Side-chain swaps in a nanobody against a bacterial hydrolase

The target is L-2-amino-thiazoline-4-carboxylic acid hydrolase from Eubacteriales: MEKKIKSYKKIYRKALEKAGLGDIDAKVEAFAARLSEMYASDNFKKHNVYPSTSTPHVYAVIAMCLELKEFGFSGSEIMDIVNSGFEAGRAFFNVIIAIINTLPNSFDIARKWNIGDHEKRVTDGSITYAYFNVTRDKVEYSISKCMYVEMFETYGIRPLCKIFCNTDTRAYSGLTRHVKFIRHSDLSDGPACYDEVIRKC

The starting nanobody, numbered sequentially along its chain, is our first reference: QVQLVESGGGLVQAGGSLRLSCAASGSTSILDFMGWYRQAPGKQRDFLAVILSGGTTIYADSVKGRFTISRDNAKNTAYLQMNSLKVEDTAVYYCAADRGRYEGLTYWGQGTQVTVSS

Modelled complex:
């Protein structure tokens, strides 16, 4: 756990620097102390049982959110600050998405990606789908329960789970040649997620 | 967290072959992408190949036909078979992995040196 905490300290430090906050050393140490306590908690032990979900990573994000909330930032400000700390770590993913976007079969790759992810999440129980429908030209699903949302709700910050919901939107923003992604609702501020992944010709 | 360890680098004669391995440890069941980059002295990291969890492979044009990426999902290990090596393939080779769209965090190995001598 100490190696994980050191990695997240670097990310959080970068987020605080980009936000122009003072007393960064003290704030980073307060974050590390909080995360250490959260990793030792019964909540973490209960939640760290889903192989398809990186619970230590989710908890690090929750800890950042809780610290920033104590500084009086709004939900949208917290999301921006946290995302800014992770931006450098997204370069590999962004390159791969850009390459996939050049391929004539990029929708078929995205379709297979959704099918595989659905199988993993159902198998370990991390996500409960109200439905999951796949055709040659569309993936369509509704999620009624998601462990990412449950983890945020346990710490009283469910709306901030949108940090994780937005990773889908970011991914699909790079896949526009043959894929259209529509998110009609999400679990951060409502009872269900409803998504469509549609083939573009 | 995911930890990546590369192996199989070294010195090889031009025209020779090497097989690189990248073993992933930690919470690894959702590694959607596993891939290889390289960095020659004074250059940026160059994409080489990626394999998705479903088996889809993508190659940079510069290595297509010479390099083959594969993975063993049971071992959470990716492999790069490098054939017909050239002096210009000399670089530090990095493994990368990503959990895909849900976490947006790329994990990198420390790199393994490949040196191709004429």
């Amino acid at each position: 756990m100490e190696k994980k905490i050191k990695s997240y300290k670097k990310i959080y430090r970068k987020a605080l620097e980009k936000a122009g906050l003072g007393d960064i050393d003290a704030k980073v140490e307060a974050f590390a102390a909080r995360l250490s306590e959260m990793y030792a908690s019964d909540n973490f032990k209960k939640h760290n049982v889903y192989p398809s979900t990186s619970t230590p990573h989710v908890y690090a994000v929750i800890a950042m959110c809780l610290e920033l909330k104590e500084f009086g930032f709004s939900g949208s400000e917290i999301m921006d600050i946290v995302n800014s700390g992770f931006e450098a770590g997204r370069a590999f993913f962004n390159v791969i998405i850009a390459i996939i976007n050049t391929l004539p079969n990029s929708f078929d790759i995205a379709r297979k990606w959704n099918i595989g992810d659905h199988e993993k999440r159902v198998t370990d129980g991390s996500i409960t789908y109200a439905y999951f429908n796949v055709t040659r030209d569309k993936v369509e699903y509704s999620i009624s329960k998601c462990m990412y949302v449950e983890m945020f709700e346990t710490y009283g910050i469910r709306p901030l789970c949108k940090i994780f919901c937005n990773t889908d939107t970011r991914a699909y923003s790079g896949l526009t040649r043959h894929v259209k992604f529509i998110r009609h609702s999400d679990l951060s501020d409502g009872p269900a997620c409803y998504d469509e992944v549609i083939r573009k010709c | 967290q995911v930890q990546l360890v590369e192996s199989g680098g070294g010195l090889v004669q031009a025209g020779g072959s090497l097989r690189l391995s990248c073993a992933a440890s930690g919470s690894t069941s959702i590694l959607d992408f596993m891939g290889w980059y390289r960095q020659a002295p004074g250059k940026q990291r160059d994409f080489l190949a990626v394999i998705l969890s479903g088996g889809t492979t993508i190659y940079a044009d510069s290595v297509k036909g010479r390099f083959t990426i594969s993975r063993d999902n049971a071992k959470n290990t990716a492999y790069l078979q490098m054939n017909s090596l050239k002096v210009e393939d000399t670089a530090v080779y990095y493994c990368a992995a990503d959990r895909g769209r849900y976490e947006g965090l790329t994990y990198w190995g420390q790199g393994t040196q490949v040196t191709v001598s004429s």

All structures and effects on binding here are computed predictions, not measurements.

The first variant is F33→L + G35→R + I58→V. In CDR1, F33 lies against target F92, F93, I96 and W113, and G35 grazes F92. In CDR2, I58 meets target I100 and L103. Compared with the reference, its predicted binding is far worse. The variant cannot be placed reliably, so its contacts are unknown. Plausibly, two smaller side chains and a bulky charge suit this hydrophobic surface poorly.

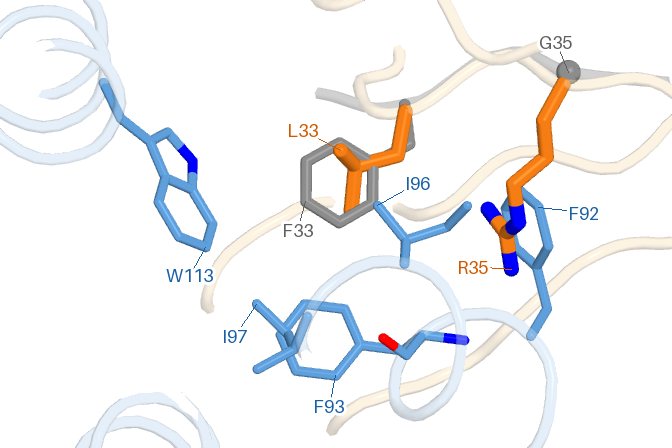
F33→L and G35→R, overlaid on the reference pose by target F92, F93 and W113, with old side chains gray, new ones orange and target residues blue. The close-ups each come from a single predicted structure, whose polar contacts are dashed; some don't hold up in repeat predictions, and the text doesn't count them.

G54→Y replaces a CDR2 glycine whose backbone hydrogen-bonds to target K112. With it in place, the modelled binder roughly matches the reference, and glycine stays. The tyrosine rests against target W113, G116 and K120, perhaps gaining only enough to offset the lost hydrogen bond.

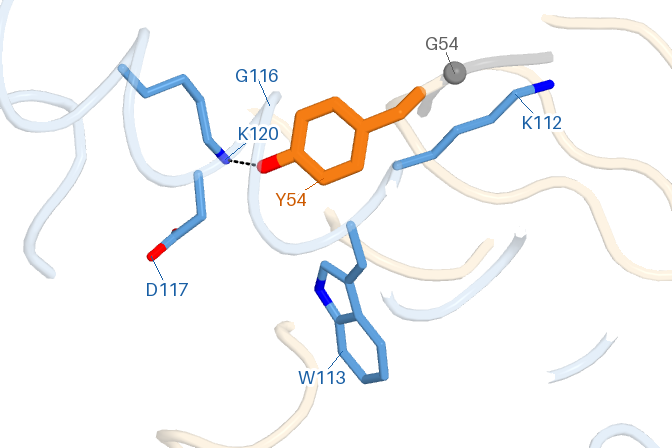
G54→Y beside target K112, W113, G116 and K120.

Next is I30→V + D32→N + I58→N. I30 skims target K120, D32 forms a salt bridge with K120 and a hydrogen bond with W113, and I58 covers target I100 and L103. The combination is expected to weaken binding greatly. No reliable pose emerges. Removing the charge at 32 or putting a polar amide on a hydrophobic patch could each be responsible.

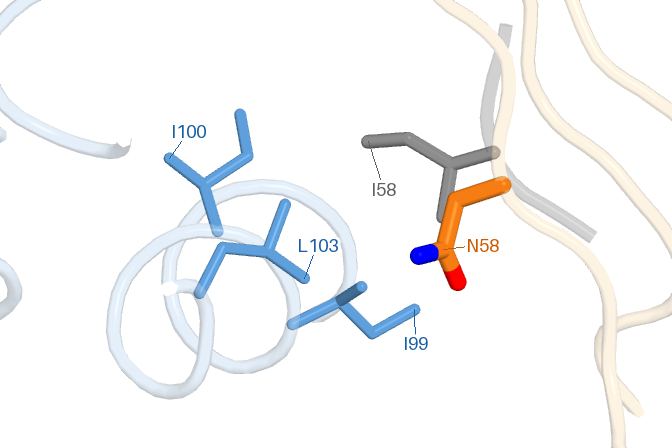
I58→N beside target I99, I100 and L103.

R101→H + Y102→Q + L105→S alters CDR3. R101 forms salt bridges with target D117 and D168, hydrogen-bonds to N114 and T167, and leans on W113. Y102 contacts target D117 and R121, and L105 touches target H57. Given these swaps, the binder's predicted hold loosens. H101 only brushes target T167 and D168, Q102 bonds to target Y148, and S105 hardly reaches target G89. Histidine, short and mostly neutral, probably cannot bridge the two aspartates, though the other swaps may contribute.

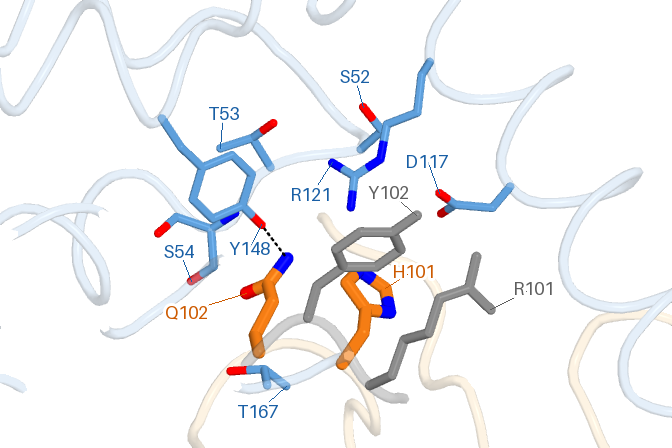
R101→H and Y102→Q among target D117, R121, Y148 and T167.

I30→A + G100→E + R101→Q changes the same arginine and two lightly engaged residues: I30, near target K120, and G100, near target F93 and W113. These swaps sharply weaken computed binding. Q101 keeps only the backbone hydrogen bond to target T167, while A30 and E100 make glancing contacts. Binder Y102 and T106 also each lose a hydrogen bond. Removing a positive charge and adding a negative one likely suits this acidic site badly.

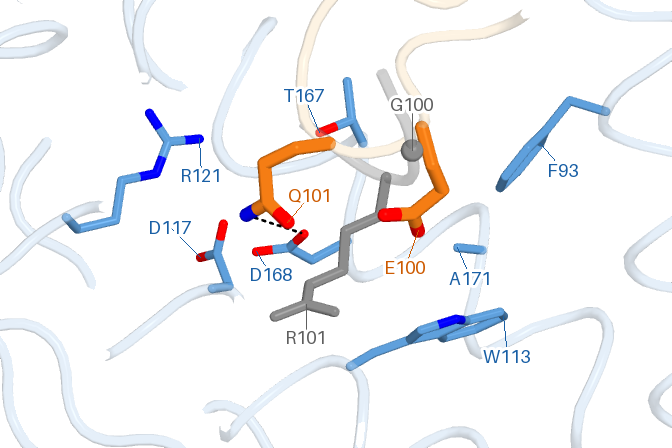
R101→Q and G100→E near target F93, W113, D117 and D168.

G104→P replaces a CDR3 glycine that scarcely meets target G89 and R90. Set against the reference, this variant is predicted to bind better, and it becomes the new reference. The proline ring nestles against target R90, F93 and T167. Nearby, binder E103 gains a hydrogen bond to target Y148, although binder D32 loses its salt bridge. Proline probably fills empty space and may also stiffen the loop in a useful shape.

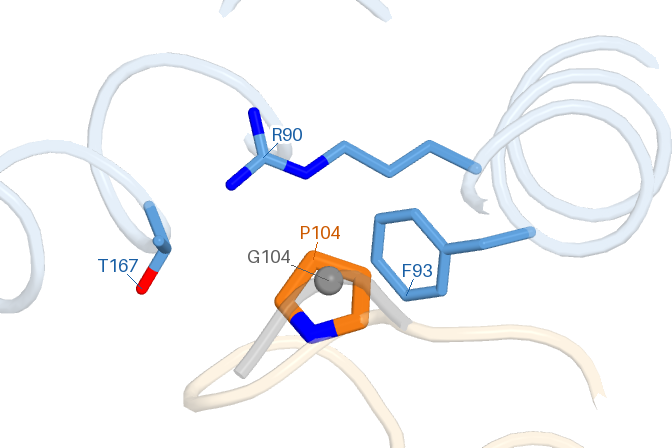
G104→P beside target R90, F93 and T167.

E103→A trims a CDR3 glutamate that sits among target S54, H57, Y148 and F164 and hydrogen-bonds to Y148. With alanine in place, the binder is predicted to underperform the reference. Only the F164 contact survives, which suggests that the site rewards both reach and a hydrogen-bond acceptor.

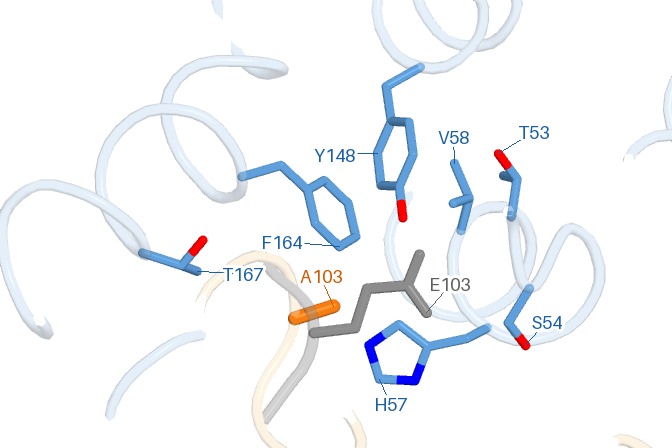
E103→A among target S54, H57, Y148 and F164.

T28→D + A96→I + L105→M spans two loops. T28 in CDR1 has no lasting contact, while in CDR3, A96 touches target F92 and L105 now touches target G89. The set is expected to improve binding, and all three swaps enter the reference. D28 forms a salt bridge with target K4, hydrogen-bonds to S54 and lies against P56, and its neighbour S29 also reaches target S54. Binder I96 stays on target F92, and M105 lightly brushes several target residues, including Y8 and H57. The new CDR1 foothold is a tempting explanation, but no swap is tested alone.

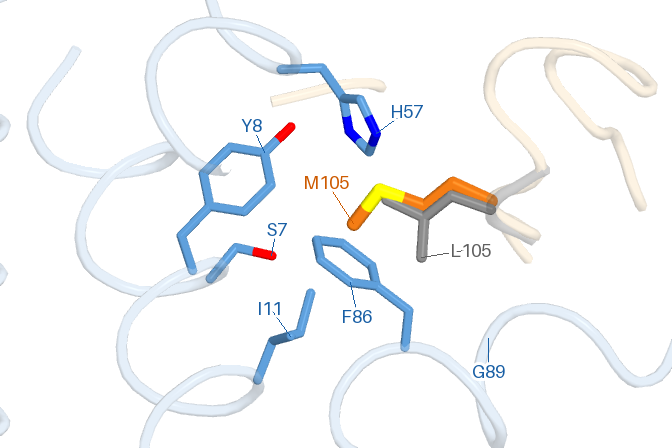
L105→M near target S7, Y8, I11, H57 and G89.

E103→A is now made in this new background, where the glutamate has the same neighbours and hydrogen-bonds to both target Y148 and the S54 backbone. With the swap present, the modelled grip loosens. Alanine touches only target H57. Seeing this loss in two backgrounds strengthens the inference that the glutamate's contacts matter.

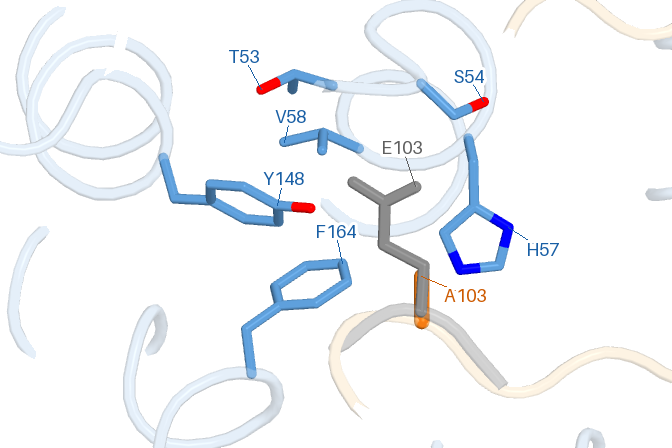
E103→A in the updated binder, near target S54, H57, Y148 and F164.

D28→T + E103→D + M105→D changes the aspartate paired with target K4, the glutamate linking target S54 and Y148, and the methionine near target Y8 and I11. Together they greatly weaken predicted binding. T28 merely grazes target P51, D103 keeps target Y148 and H57 but loses S54 and F164, and D105 finds no stable partner. Binder R99 also ends up near the like charge of target K4. The damage is probably shared among several lost contacts.

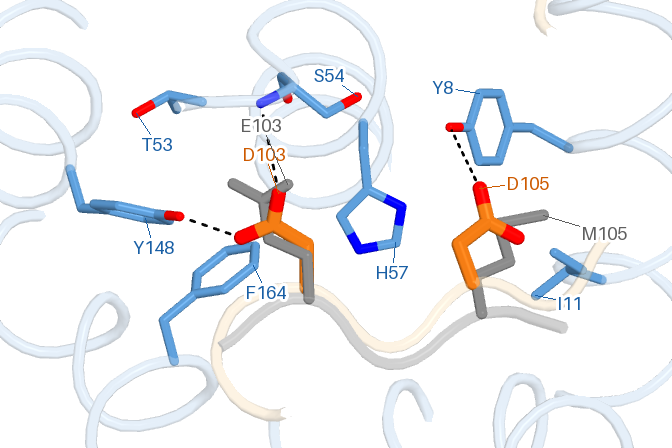
E103→D and M105→D with target Y8, I11, S54, H57 and Y148.

G100→E, on its own, adds a side chain where glycine just skims target F93. Weighed against the reference, its computed binding is far worse. The glutamate gains a salt bridge to target R121 and a hydrogen bond to Y148, but sits close to the negative D117. Repulsion may outweigh those gains, or the loop may need glycine's small size and backbone freedom. New bonds alone do not guarantee a better design.

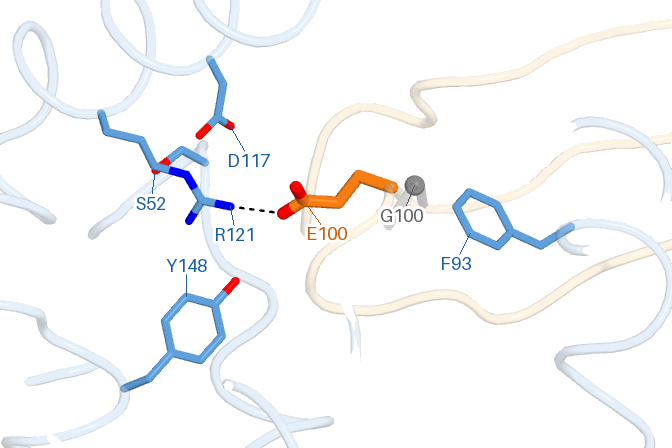
G100→E among target F93, D117, R121 and Y148.

Consider I30→T + D32→A + E103→D. I30 now shares a backbone hydrogen bond with target P51, D32 lightly touches target W113 and K120, and E103 spans target S54 and Y148. So modified, the binder falls far short of the reference in the predictions. T30 loses its bond, A32 has no steady contact, and D103 retains only target H57. Aspartate again seems too short to replace glutamate, although it never appears without other swaps.

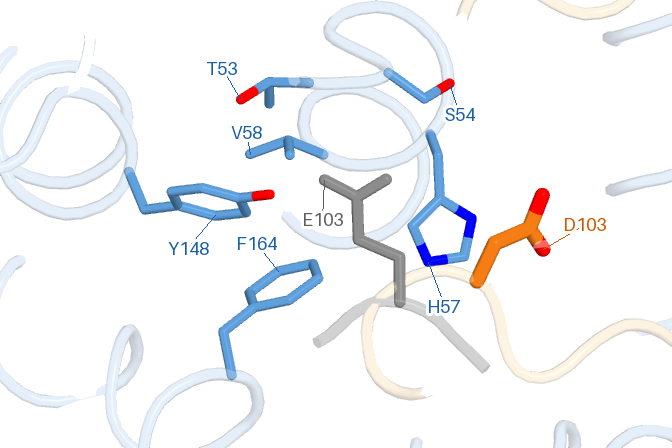
E103→D beside target S54, H57, Y148 and F164.

D98→N neutralizes a CDR3 residue lying against target F92. This swap is expected to weaken binding. Asparagine still touches F92, so the local contacts do not explain the result. Elsewhere some contacts appear, but binder D28 lets go of target S54 and P56, hinting that the charge at 98 helps position the loops.

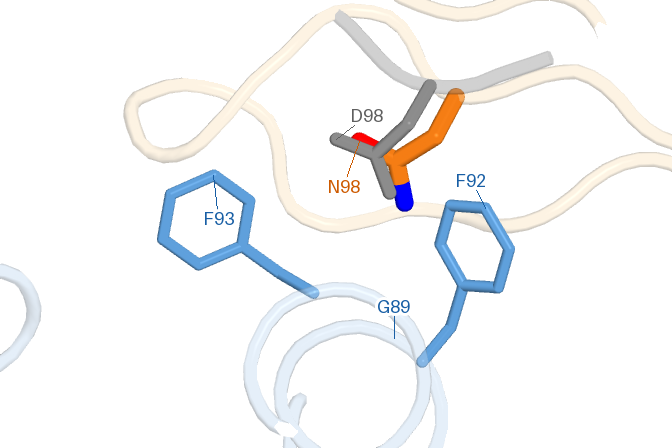
D98→N near target G89, F92 and F93.

I30→V + G100→H + R101→I replaces the isoleucine bonded to the target P51 backbone, the glycine near target F93, and the arginine bridging target D117 and D168. When these swaps are present, the predicted hold loosens markedly. H100 hydrogen-bonds to target D117 and R121. I101 keeps the packing against target F93 and W113 but none of arginine's polar bonds, and binder V30 and D28 lose contacts. Hydrophobic bulk is probably no substitute for the charge at 101, though losing the glycine may also cost.

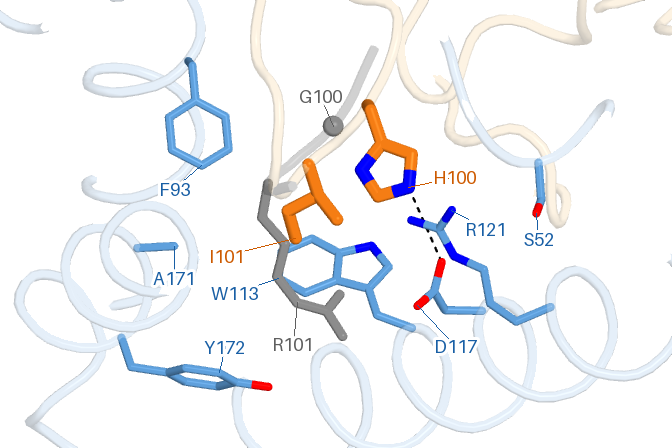
R101→I and G100→H among target F93, W113, D117 and R121.

S29→R + I58→L + I96→R involves all three CDRs. S29 touches target T53 and S54, I58 touches target I100, and binder I96 touches target F92. The swaps strongly weaken modelled binding. R29 bonds to the target T53 backbone, L58 shifts to target I96 and I99, and R96 remains on F92. Binder D28 again loses target S54 and P56. A disturbed CDR1 and a charge on the hydrophobic face are both plausible causes.

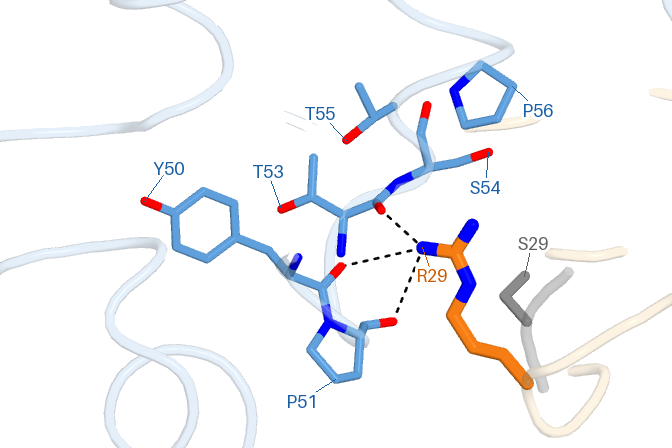
S29→R near target T53, S54 and P56, with the reference binder overlaid on the new pose.

T106→D replaces a CDR3 threonine that hydrogen-bonds to the target G89 backbone and rests on F92. Judged against the reference, its predicted binding is better, and the swap is carried forward. D106 keeps the backbone-to-backbone bond with G89, fits against target G89, R90 and F92, and adds hydrogen bonds to the backbone of A91, F92 and F93. Its carboxylate probably caps exposed amide groups in this helical stretch, a common role for aspartate.

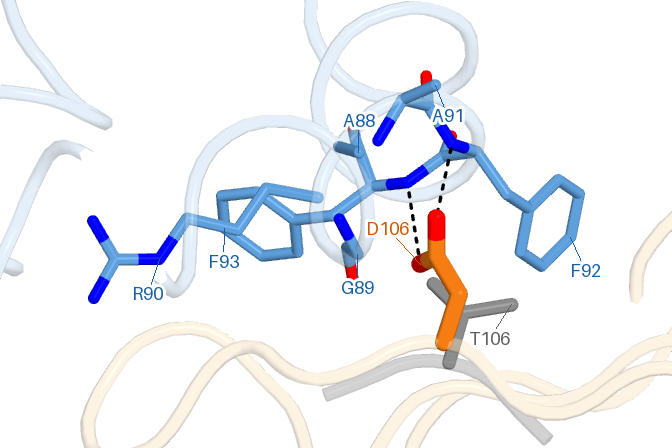
T106→D beside target G89, R90, A91, F92 and F93.

D106→P exchanges that aspartate, with its bonds to the target backbone, for a ring. With proline in place, the binder is expected to underperform the reference. P106 touches only target G89. Proline has neither a backbone NH nor a side-chain acceptor, which likely explains why a residue favored at 104 fares poorly here.

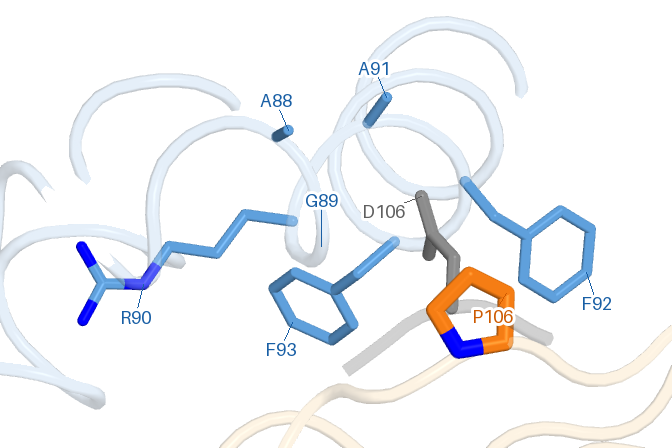
D106→P beside target G89, R90, A91, F92 and F93.

The best design overall carries T28→D + A96→I + G104→P + L105→M + T106→D. Its interface is modelled with confidence, and its predicted binding is far better than the starting nanobody's.

Its sequence is: QVQLVESGGGLVQAGGSLRLSCAASGSDSILDFMGWYRQAPGKQRDFLAVILSGGTTIYADSVKGRFTISRDNAKNTAYLQMNSLKVEDTAVYYCIADRGRYEPMDYWGQGTQVTVSS

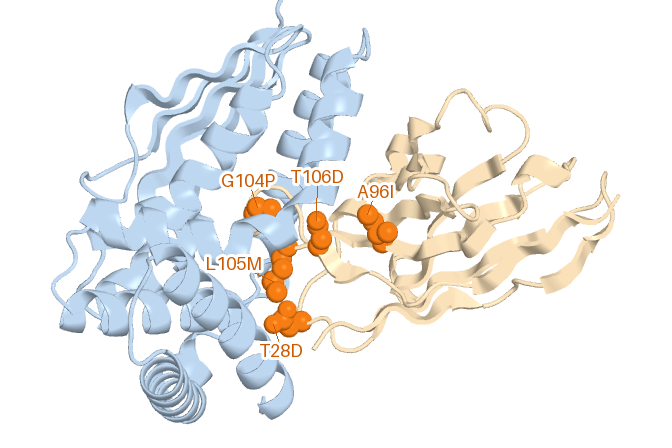
The final complex, with the target pale blue, the binder pale orange and side chains that differ from the start as orange spheres.

For this target, the predictions favor a binder that combines hydrophobic coverage with well-placed polar groups. Binder F33, Y37, F47, V50, I58 and I96 cover the helical face around target F92, F93, I96, I99 and I100. In CDR3, the favored residues are arginine at 101 for target D117 and D168, glutamate at 103 to reach target S54 and Y148, proline at 104 to fill the space by target F93, and aspartate at 106 to bond with the helix backbone. Aspartate at 28, isoleucine at 96 and methionine at 105 are supported only as a group.

The predictions argue against trimming binder E103, neutralizing D98, and placing glutamate at 100 or proline at 106. Less directly, since the evidence comes from combined swaps, they also disfavor giving up R101 or putting polar and charged side chains on the hydrophobic face.